Mutating a nanobody against a streptococcal Ltp lipoprotein

The target is an Ltp family lipoprotein from Streptococcus, or possibly one domain of it.

Target sequence: MSKLGIYDQLTSDVEKYAAEDAQYAVDHLKANYKKAALKRAKSYYKIMHMSKQDIYDQLSNENGDKFTAEQAQYAIDHAKLDYKKSALEKAKSYKKTLDLSSDEIYEQLTSEHRAKFTTEEAQYTIDHLND

Starting nanobody, numbered sequentially along the chain: EVQLVESGGGLVQPGGSLRLSCTASGMISDLNKMGWYRQAPGNQRELAATITRSGRTNYADSVKGRFTISRDKNTVYLQMNSLKPEDTAVYYCHLADFNRFGIENHYWGQGTQVTVSS

This is the structural model for those sequences.
Amino acid sequence: MSKLGIYDQLTSDVEKYAAEDAQYAVDHLKANYKKAALKRAKSYYKIMHMSKQDIYDQLSNENGDKFTAEQAQYAIDHAKLDYKKSALEKAKSYKKTLDLSSDEIYEQLTSEHRAKFTTEEAQYTIDHLND
Amino acid sequence: EVQLVESGGGLVQPGGSLRLSCTASGMISDLNKMGWYRQAPGNQRELAATITRSGRTNYADSVKGRFTISRDKNTVYLQMNSLKPEDTAVYYCHLADFNRFGIENHYWGQGTQVTVSS
């Protein structure tokens, strides 16, 4: 969990700590937030087959994981993930469950509002979907 | 929560027609597939027809040529012609979609009874 994520949990309607007390707690908490972001990135990849850009956006989103841009960038730089493989897995799900055509799959994989894969990653998927 | 509401079932004589409709409400991804499944007493639920968001259709062999599926946004229709007693079943509306994280969801209506008898 990110530093700001911990703060927001402490000040939430569930925990209800005062802002001053929550700030003191997170300032004195010994945690490696870069390592936490890296672990989170690998989980998104393995479980949800997310693209590089989508993982970065989720890690750094103020309504998501709330890591800093530096921490999110560290995570995607060090995760060493194969995004052609995750694109292919997501494409297989689209075809099996929704019966999407190859053109529809390509559109969803590359959409900035959906999966956010690169055109190279999406093209790899189309070329290998029937393998 | 996504809800599916079916209508249009009833009692009809062999050779007759019925039109089922189903409206999906709630937070539905525009990336979805809708369809109709049916379950006769003592049998497993089986596919009757599906339609993708782009309008591509798929039919079970047992209904091909007699049933026509269509859709208007989040409402799906099943026109059932030349009905036979073996079409007697509870017909369920189905919607499959994916959330933004790629997790698939399946939603089912409560079902509408179709009875074909003399």
């Amino acid at each position: 969990m990110s530093k700001l994520g911990i703060y927001d949990q402490l000040t939430s309607d569930v925990e209800k700590y005062a802002a001053e007390d929550a700030q003191y707690a997170v300032d004195h908490l010994k945690a490696n937030y870069k390592k936490a972001a890296l672990k989170r990135a690998k989980s998104y990849y393995k479980i949800m087959h997310m693209s590089k850009q989508d993982i970065y956006d989720q890690l750094s989103n103020e309504n998501g994981d709330k890591f800093t841009a530096e921490q999110a960038q560290y995570a995607i730089d060090h995760a060493k993930l194969d995004y052609k493989k995750s694109a292919l897995e997501k494409a297989k799900s689209y075809k099996k469950t929704l019966d999407l055509s190859s053109d529809e799959i390509y559109e969803q994989l590359t959409s900035e509002h959906r999966a956010k894969f690169t055109t190279e990653e999406a093209q790899y998927t189309i070329d290998h979907l029937n393998d | 929560e996504v809800q599916l509401v079916e209508s249009g079932g009833g009692l009809v004589q062999p050779g007759g027609s019925l039109r089922l409709s189903c409206t999906a409400s709630g937070m539905i991804s525009d990336l979805n597939k809708m369809g109709w499944y049916r379950q006769a007493p003592g049998n497993q639920r089986e596919l009757a027809a599906t339609i993708t968001r782009s309008g591509r259709t798929n039919y079970a062999d047992s209904v091909k040529g007699r049933f026509t599926i269509s859709r208007d946004k989040n409402t799906v229709y099943l026109q059932m012609n030349s009905l036979k007693p073996e079409d007697t079943a509870v017909y369920y509306c189905h919607l499959a979609d994916f959330n933004r994280f790629g997790i698939e969801n399946h939603y089912w209506g409560q079902g509408t009874q179709v009875t074909v008898s003399s």

All structures and outcomes here come from comparing computer predictions of the complex, and none from measurement.

The first variant puts p.Ala96Asp into the nanobody's CDR3, and it ranks lower than the starting design. Ala96 only grazes the target's Thr97 and Leu98, and with aspartate the model cannot place the binder reliably. A charge may be hard to accommodate beside a hydrophobic leucine. The starting design remains the incumbent, the best so far and the basis for the next variant.

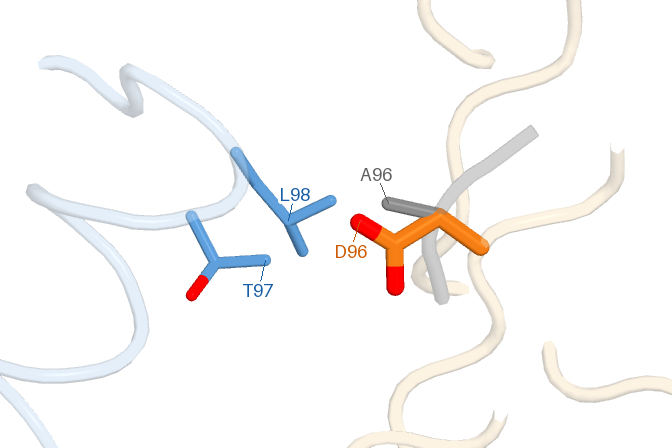
The p.Ala96Asp site beside target Thr97 and Leu98, with the old side chain in gray, the new one in orange and target residues in blue. Each close-up shows one of several predicted models, with close polar atoms joined by dashes; a bond that most other predictions lack is treated as absent in the text.

With p.Arg100Lys, also in CDR3, predicted binding is about the same, and the incumbent stays. Arg100 forms a salt bridge with target Asp54 but sits near the positive Lys116 of the target, while lysine makes no consistent contact. Losing an attraction and a repulsion together may roughly cancel out.

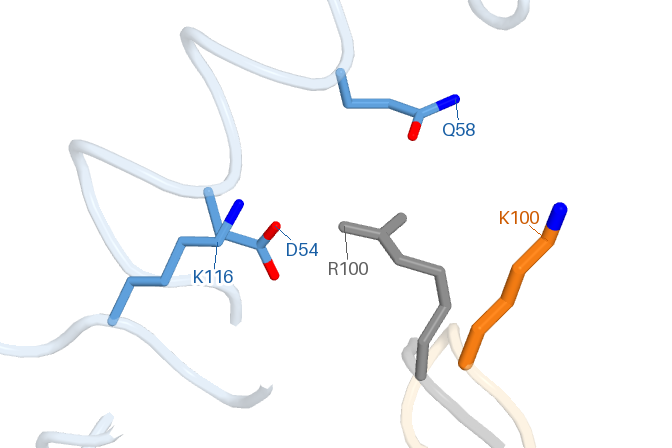
The p.Arg100Lys site with target Asp54, Gln58 and Lys116.

Pairing p.Ala96Phe with p.Phe98Tyr in CDR3 makes the nanobody less likely to bind, by the model. Phe98 lies against target Ser93, Tyr94, Thr97 and Leu98, whereas the variant has no dependable pose. Either bulk at position 96 or the added hydroxyl at 98 could disturb that fit.

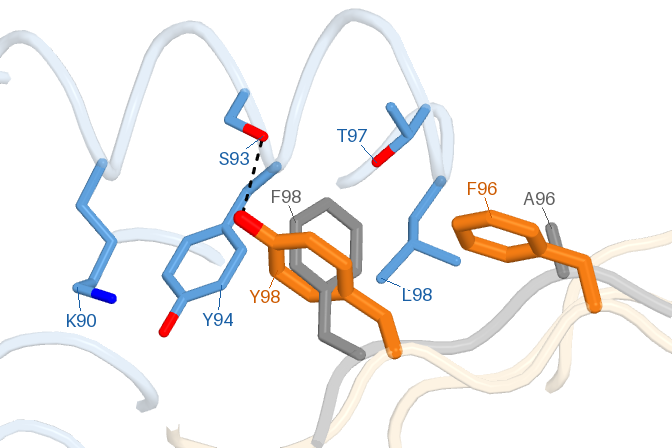
The p.Ala96Phe and p.Phe98Tyr sites with target Lys90, Ser93, Tyr94, Thr97 and Leu98.

Next come p.Arg53Asn in CDR2 and p.Gly102Asp in CDR3, and the modelled interface improves greatly. Arg53 sits near the target's equally positive Arg114, while asparagine has no lasting contact. Gly102 only brushes target Lys90, but aspartate forms salt bridges with target Lys90 and Arg114, and both hydrogen bonds to and rests against target Tyr94. The backbone of binder Asn99 also gains a hydrogen bond to Arg114.

Both mutations plausibly suit this positive patch, one removing repulsion and the other adding attraction, though their shares cannot be separated. The pair is carried forward in the new incumbent.

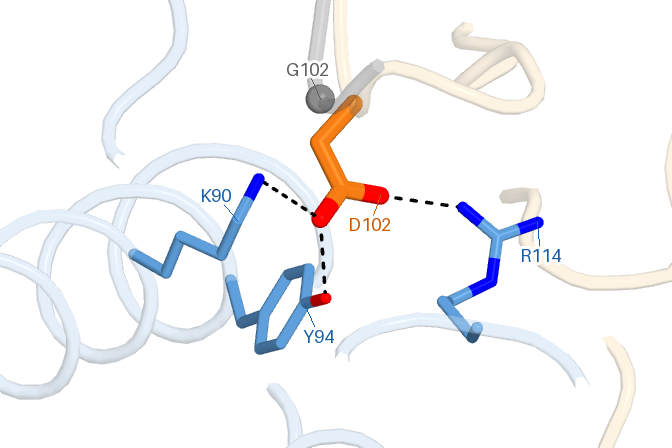
The p.Gly102Asp site with target Lys90, Tyr94 and Arg114.

A variant with p.Ser54Ala in CDR2 and p.Asn99Gln in CDR3 ranks far lower. In the incumbent, Ser54 hydrogen bonds to target Glu104 and Asn99 makes its backbone bond to target Arg114. The variant cannot be docked with confidence, which could reflect the missing hydroxyl, a change in CDR3 shape, or both.

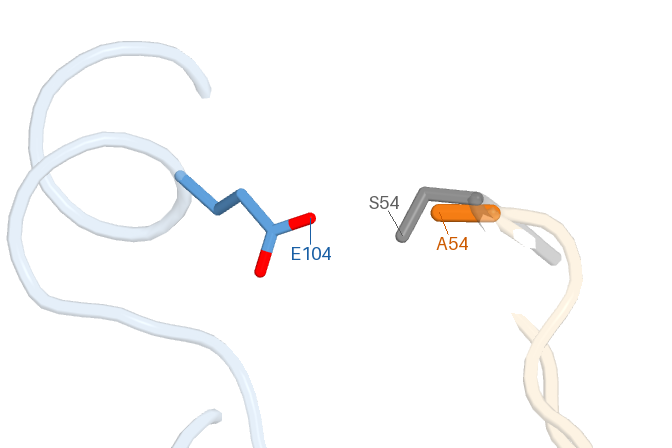
The p.Ser54Ala site with target Glu104.

With p.Ser54Tyr alone, predicted affinity increases. In place of serine's bond to target Glu104, tyrosine lies against the target's Leu100, Glu104 and Glu107 and hydrogen bonds to its Glu107 and Gln108. The ring seems to cover surface that serine cannot reach while still offering a hydroxyl. Elsewhere, binder Arg56 and Phe101 gain packing against target Glu104 and Met50 respectively, and the binder's Phe98 backbone bonds to target Arg114. This variant becomes the incumbent.

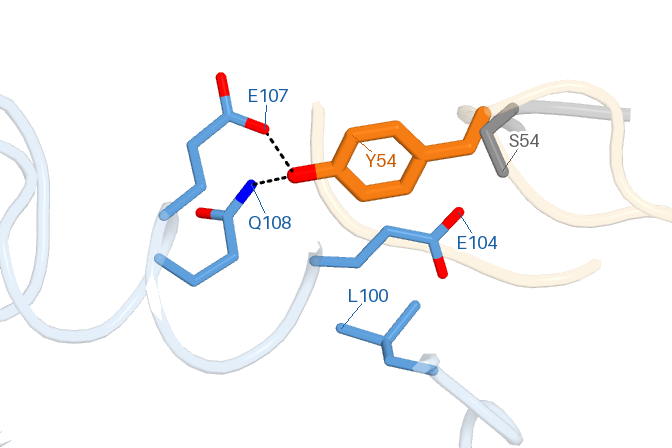
The p.Ser54Tyr site with target Leu100, Glu104, Glu107 and Gln108.

Combining p.Lys33Leu in CDR1 with p.Asp97Glu in CDR3 makes predicted binding much weaker. Leucine keeps lysine's packing against target Leu98 but cannot make its hydrogen bond to the backbone of target Thr97. Binder Asp97 has no regular partner on the target, and glutamate merely skims Leu98. Binder Arg100 also loses its salt bridge, along with its nearby like charge, and Arg56 loses its packing. Either mutation could contribute.

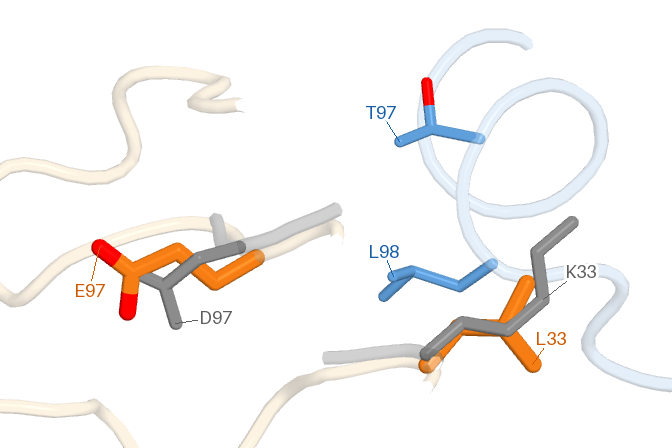
The p.Lys33Leu and p.Asp97Glu sites with target Thr97 and Leu98.

The single mutation p.Ala96Leu ranks lower than the incumbent. Leucine presses against target Thr97, which alanine hardly reaches, but binder Arg56 loses its packing against target Glu104 and binder Phe101 loses a backbone hydrogen bond to target Lys90. The larger side chain may gain its contact by nudging the loops out of position.

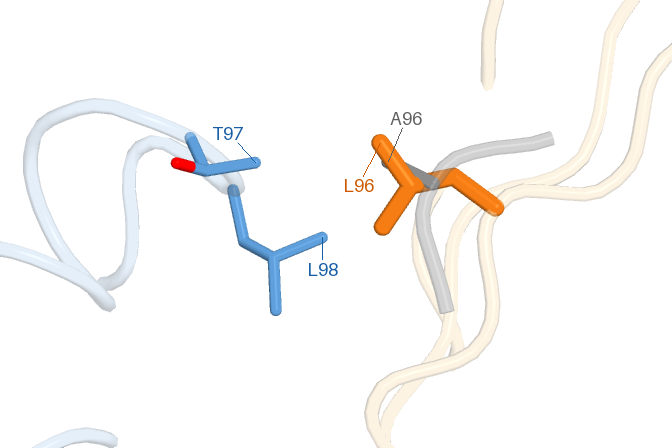
The p.Ala96Leu site with target Thr97 and Leu98.

When p.Lys33Leu and p.Ala96Leu come together, the modelled interface deteriorates sharply. Position 33 again loses its bond to the target's Thr97 backbone, and this time Leu96 makes only glancing contact, as alanine does. Binder Ser29 gains a hydrogen bond to target Arg114, but CDR3 gives up contacts with target Lys90, Ser93 and Thr97. Extra hydrophobic bulk appears a poor substitute for the original fit.

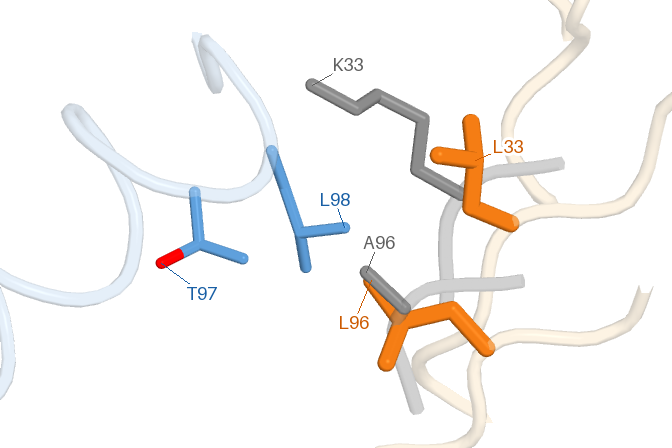
The p.Lys33Leu and p.Ala96Leu sites with target Thr97 and Leu98.

In CDR3, p.Phe101Ser leaves the nanobody much less likely to bind, by the model. Phe101 nestles against target Met48, Met50 and Gln58, and with serine no convincing arrangement emerges. Flexible methionines pack well around aromatic rings, so a small polar side chain probably removes a hydrophobic anchor.

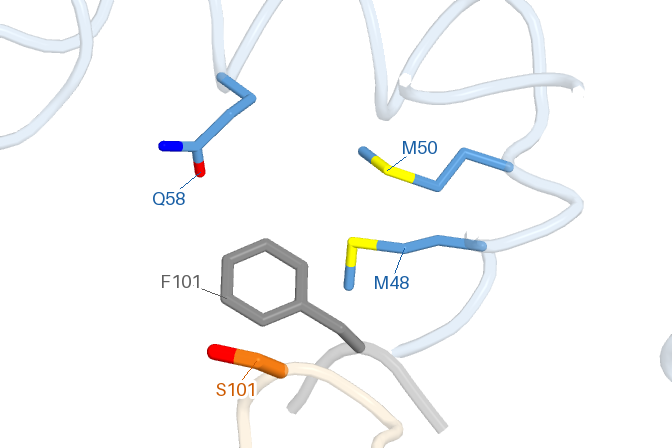
The p.Phe101Ser site with target Met48, Met50 and Gln58.

After p.Lys33Phe, predicted affinity decreases steeply. Lysine both touches target Leu98 and bonds to the target's Thr97 backbone, while the variant's placement is uncertain. A rigid ring cannot donate that hydrogen bond and may also crowd the site. Because this mutation comes alone, it supports a role for lysine that the leucine pairs only suggest.

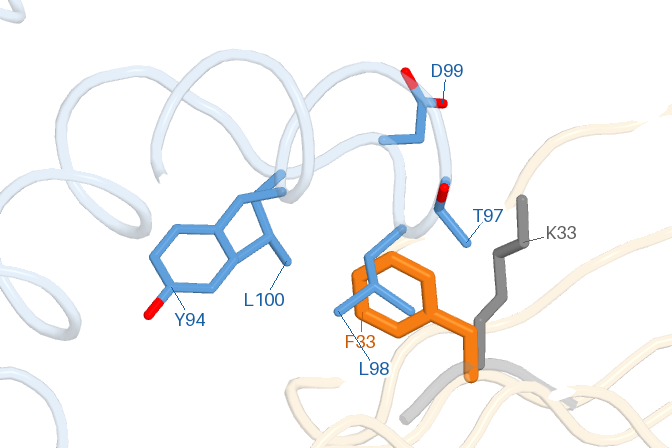
The p.Lys33Phe variant laid onto the incumbent's pose, with target Tyr94, Thr97, Leu98, Asp99 and Leu100.

Back in CDR2, p.Asn53Ile ranks far lower. Asparagine has no steady partner, and isoleucine only just reaches target Gln108. Binder Ser29 gains a bond to target Arg114, while binder Phe101 loses its contacts with target Met50 and Lys90. The contacts at position 53 itself do not explain so large a drop.

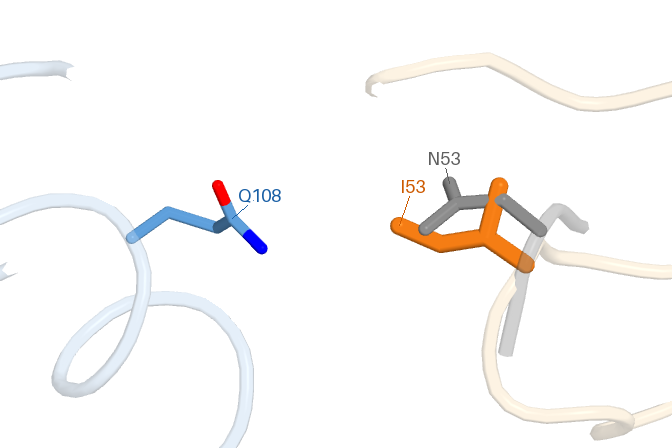
The p.Asn53Ile site with target Gln108.

For p.Lys33Leu with p.Asn99Asp, predicted binding is weaker. Aspartate preserves the backbone bond to target Arg114, while leucine again keeps contact with target Leu98 and forfeits the Thr97 bond. Binder Ser29 gains a bond to Arg114, but the binder's Phe98 backbone loses one, and its Arg56 and Phe101 both lose packing. The missing lysine is a plausible cause, although it is not isolated here.

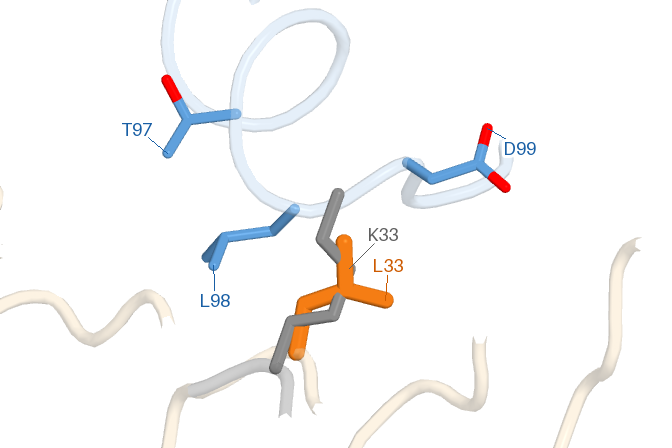
The p.Lys33Leu site with target Thr97, Leu98 and Asp99.

With p.Thr52Leu in CDR2 and p.Asp102Asn in CDR3, the modelled interface deteriorates greatly. Neutral asparagine still touches target Lys90 but loses aspartate's salt bridges and its contacts with target Tyr94. Thr52 scarcely meets target Leu98, whereas leucine settles against target Leu100, and binder Tyr54 loses its hold on that residue and on target Glu107. Lost charge pairing and a displaced tyrosine could each matter.

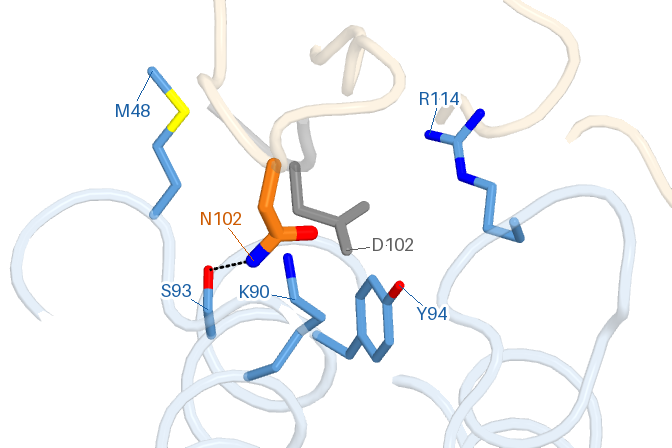
The p.Asp102Asn site with target Met48, Lys90, Ser93, Tyr94 and Arg114.

The CDR3 mutation p.Asn105Gln leaves the ranking essentially unchanged and is not kept. Neither amide engages the target consistently, which probably explains why the extra length matters little.

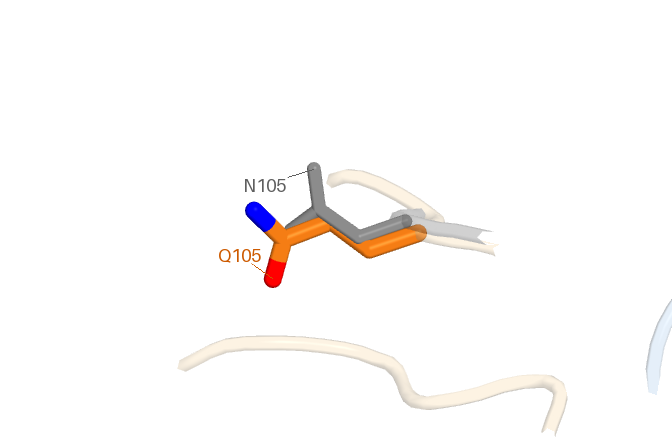
The p.Asn105Gln site, with no target residue close enough to draw.

Introducing p.Thr52Pro makes predicted binding far weaker. Threonine's faint contact with target Leu98 disappears. Although binder Lys33 gains a salt bridge to target Asp99, binder Tyr54 loses contacts with target Leu100 and Gln108, and binder Arg56 stops packing against target Glu104. Proline restricts the backbone and may reshape CDR2. Both variants at this position disturb Tyr54, suggesting that threonine helps position it.

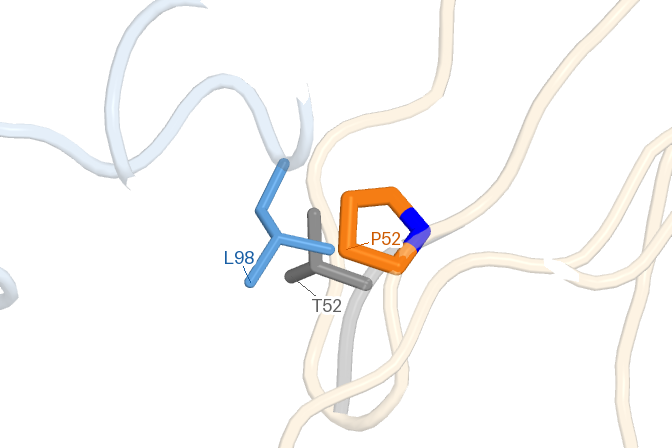
The p.Thr52Pro site with target Leu98.

The best design overall carries p.Arg53Asn, p.Ser54Tyr and p.Gly102Asp. It ranks far higher than the start, and its predicted interface is moderately confident.

Final sequence: EVQLVESGGGLVQPGGSLRLSCTASGMISDLNKMGWYRQAPGNQRELAATITNYGRTNYADSVKGRFTISRDKNTVYLQMNSLKPEDTAVYYCHLADFNRFDIENHYWGQGTQVTVSS

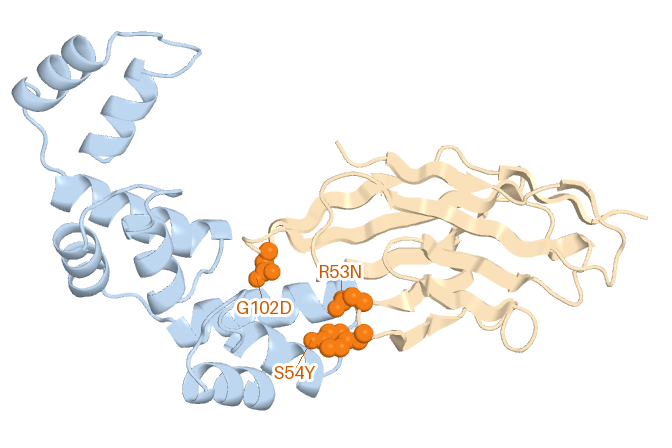
The whole final complex, with the target in pale blue, the binder in pale orange and the side chains that differ from the start as orange spheres.

The predictions favor a binder that matches this target's charges and covers its hydrophobic patches. Facing target Lys90 and Arg114, they favor a negative Asp102, together with a neutral, polar Asn53 in place of arginine. Binder Asp30 also pairs with Arg114, and binder Arg56 with target Glu104, though neither is tested by mutation. Aromatic binder residues supply much of the packing: Phe101 against the target's methionines, Phe98 along the helix bearing target Tyr94, and Tyr54 against target Leu100, with hydrogen bonds to Glu107 and Gln108. Binder position 33 appears to need lysine's combination of a long nonpolar stem and a tip that can bond to the target backbone.

The predictions argue against a larger or charged residue at binder position 96, hydrophobic replacements at 33 or 53, a small polar residue at 101 and proline at 52. Removing the charge at 102 also looks risky, though that evidence comes from a paired change. Conservative swaps at binder positions 100 and 105 are tolerated but bring no predicted gain.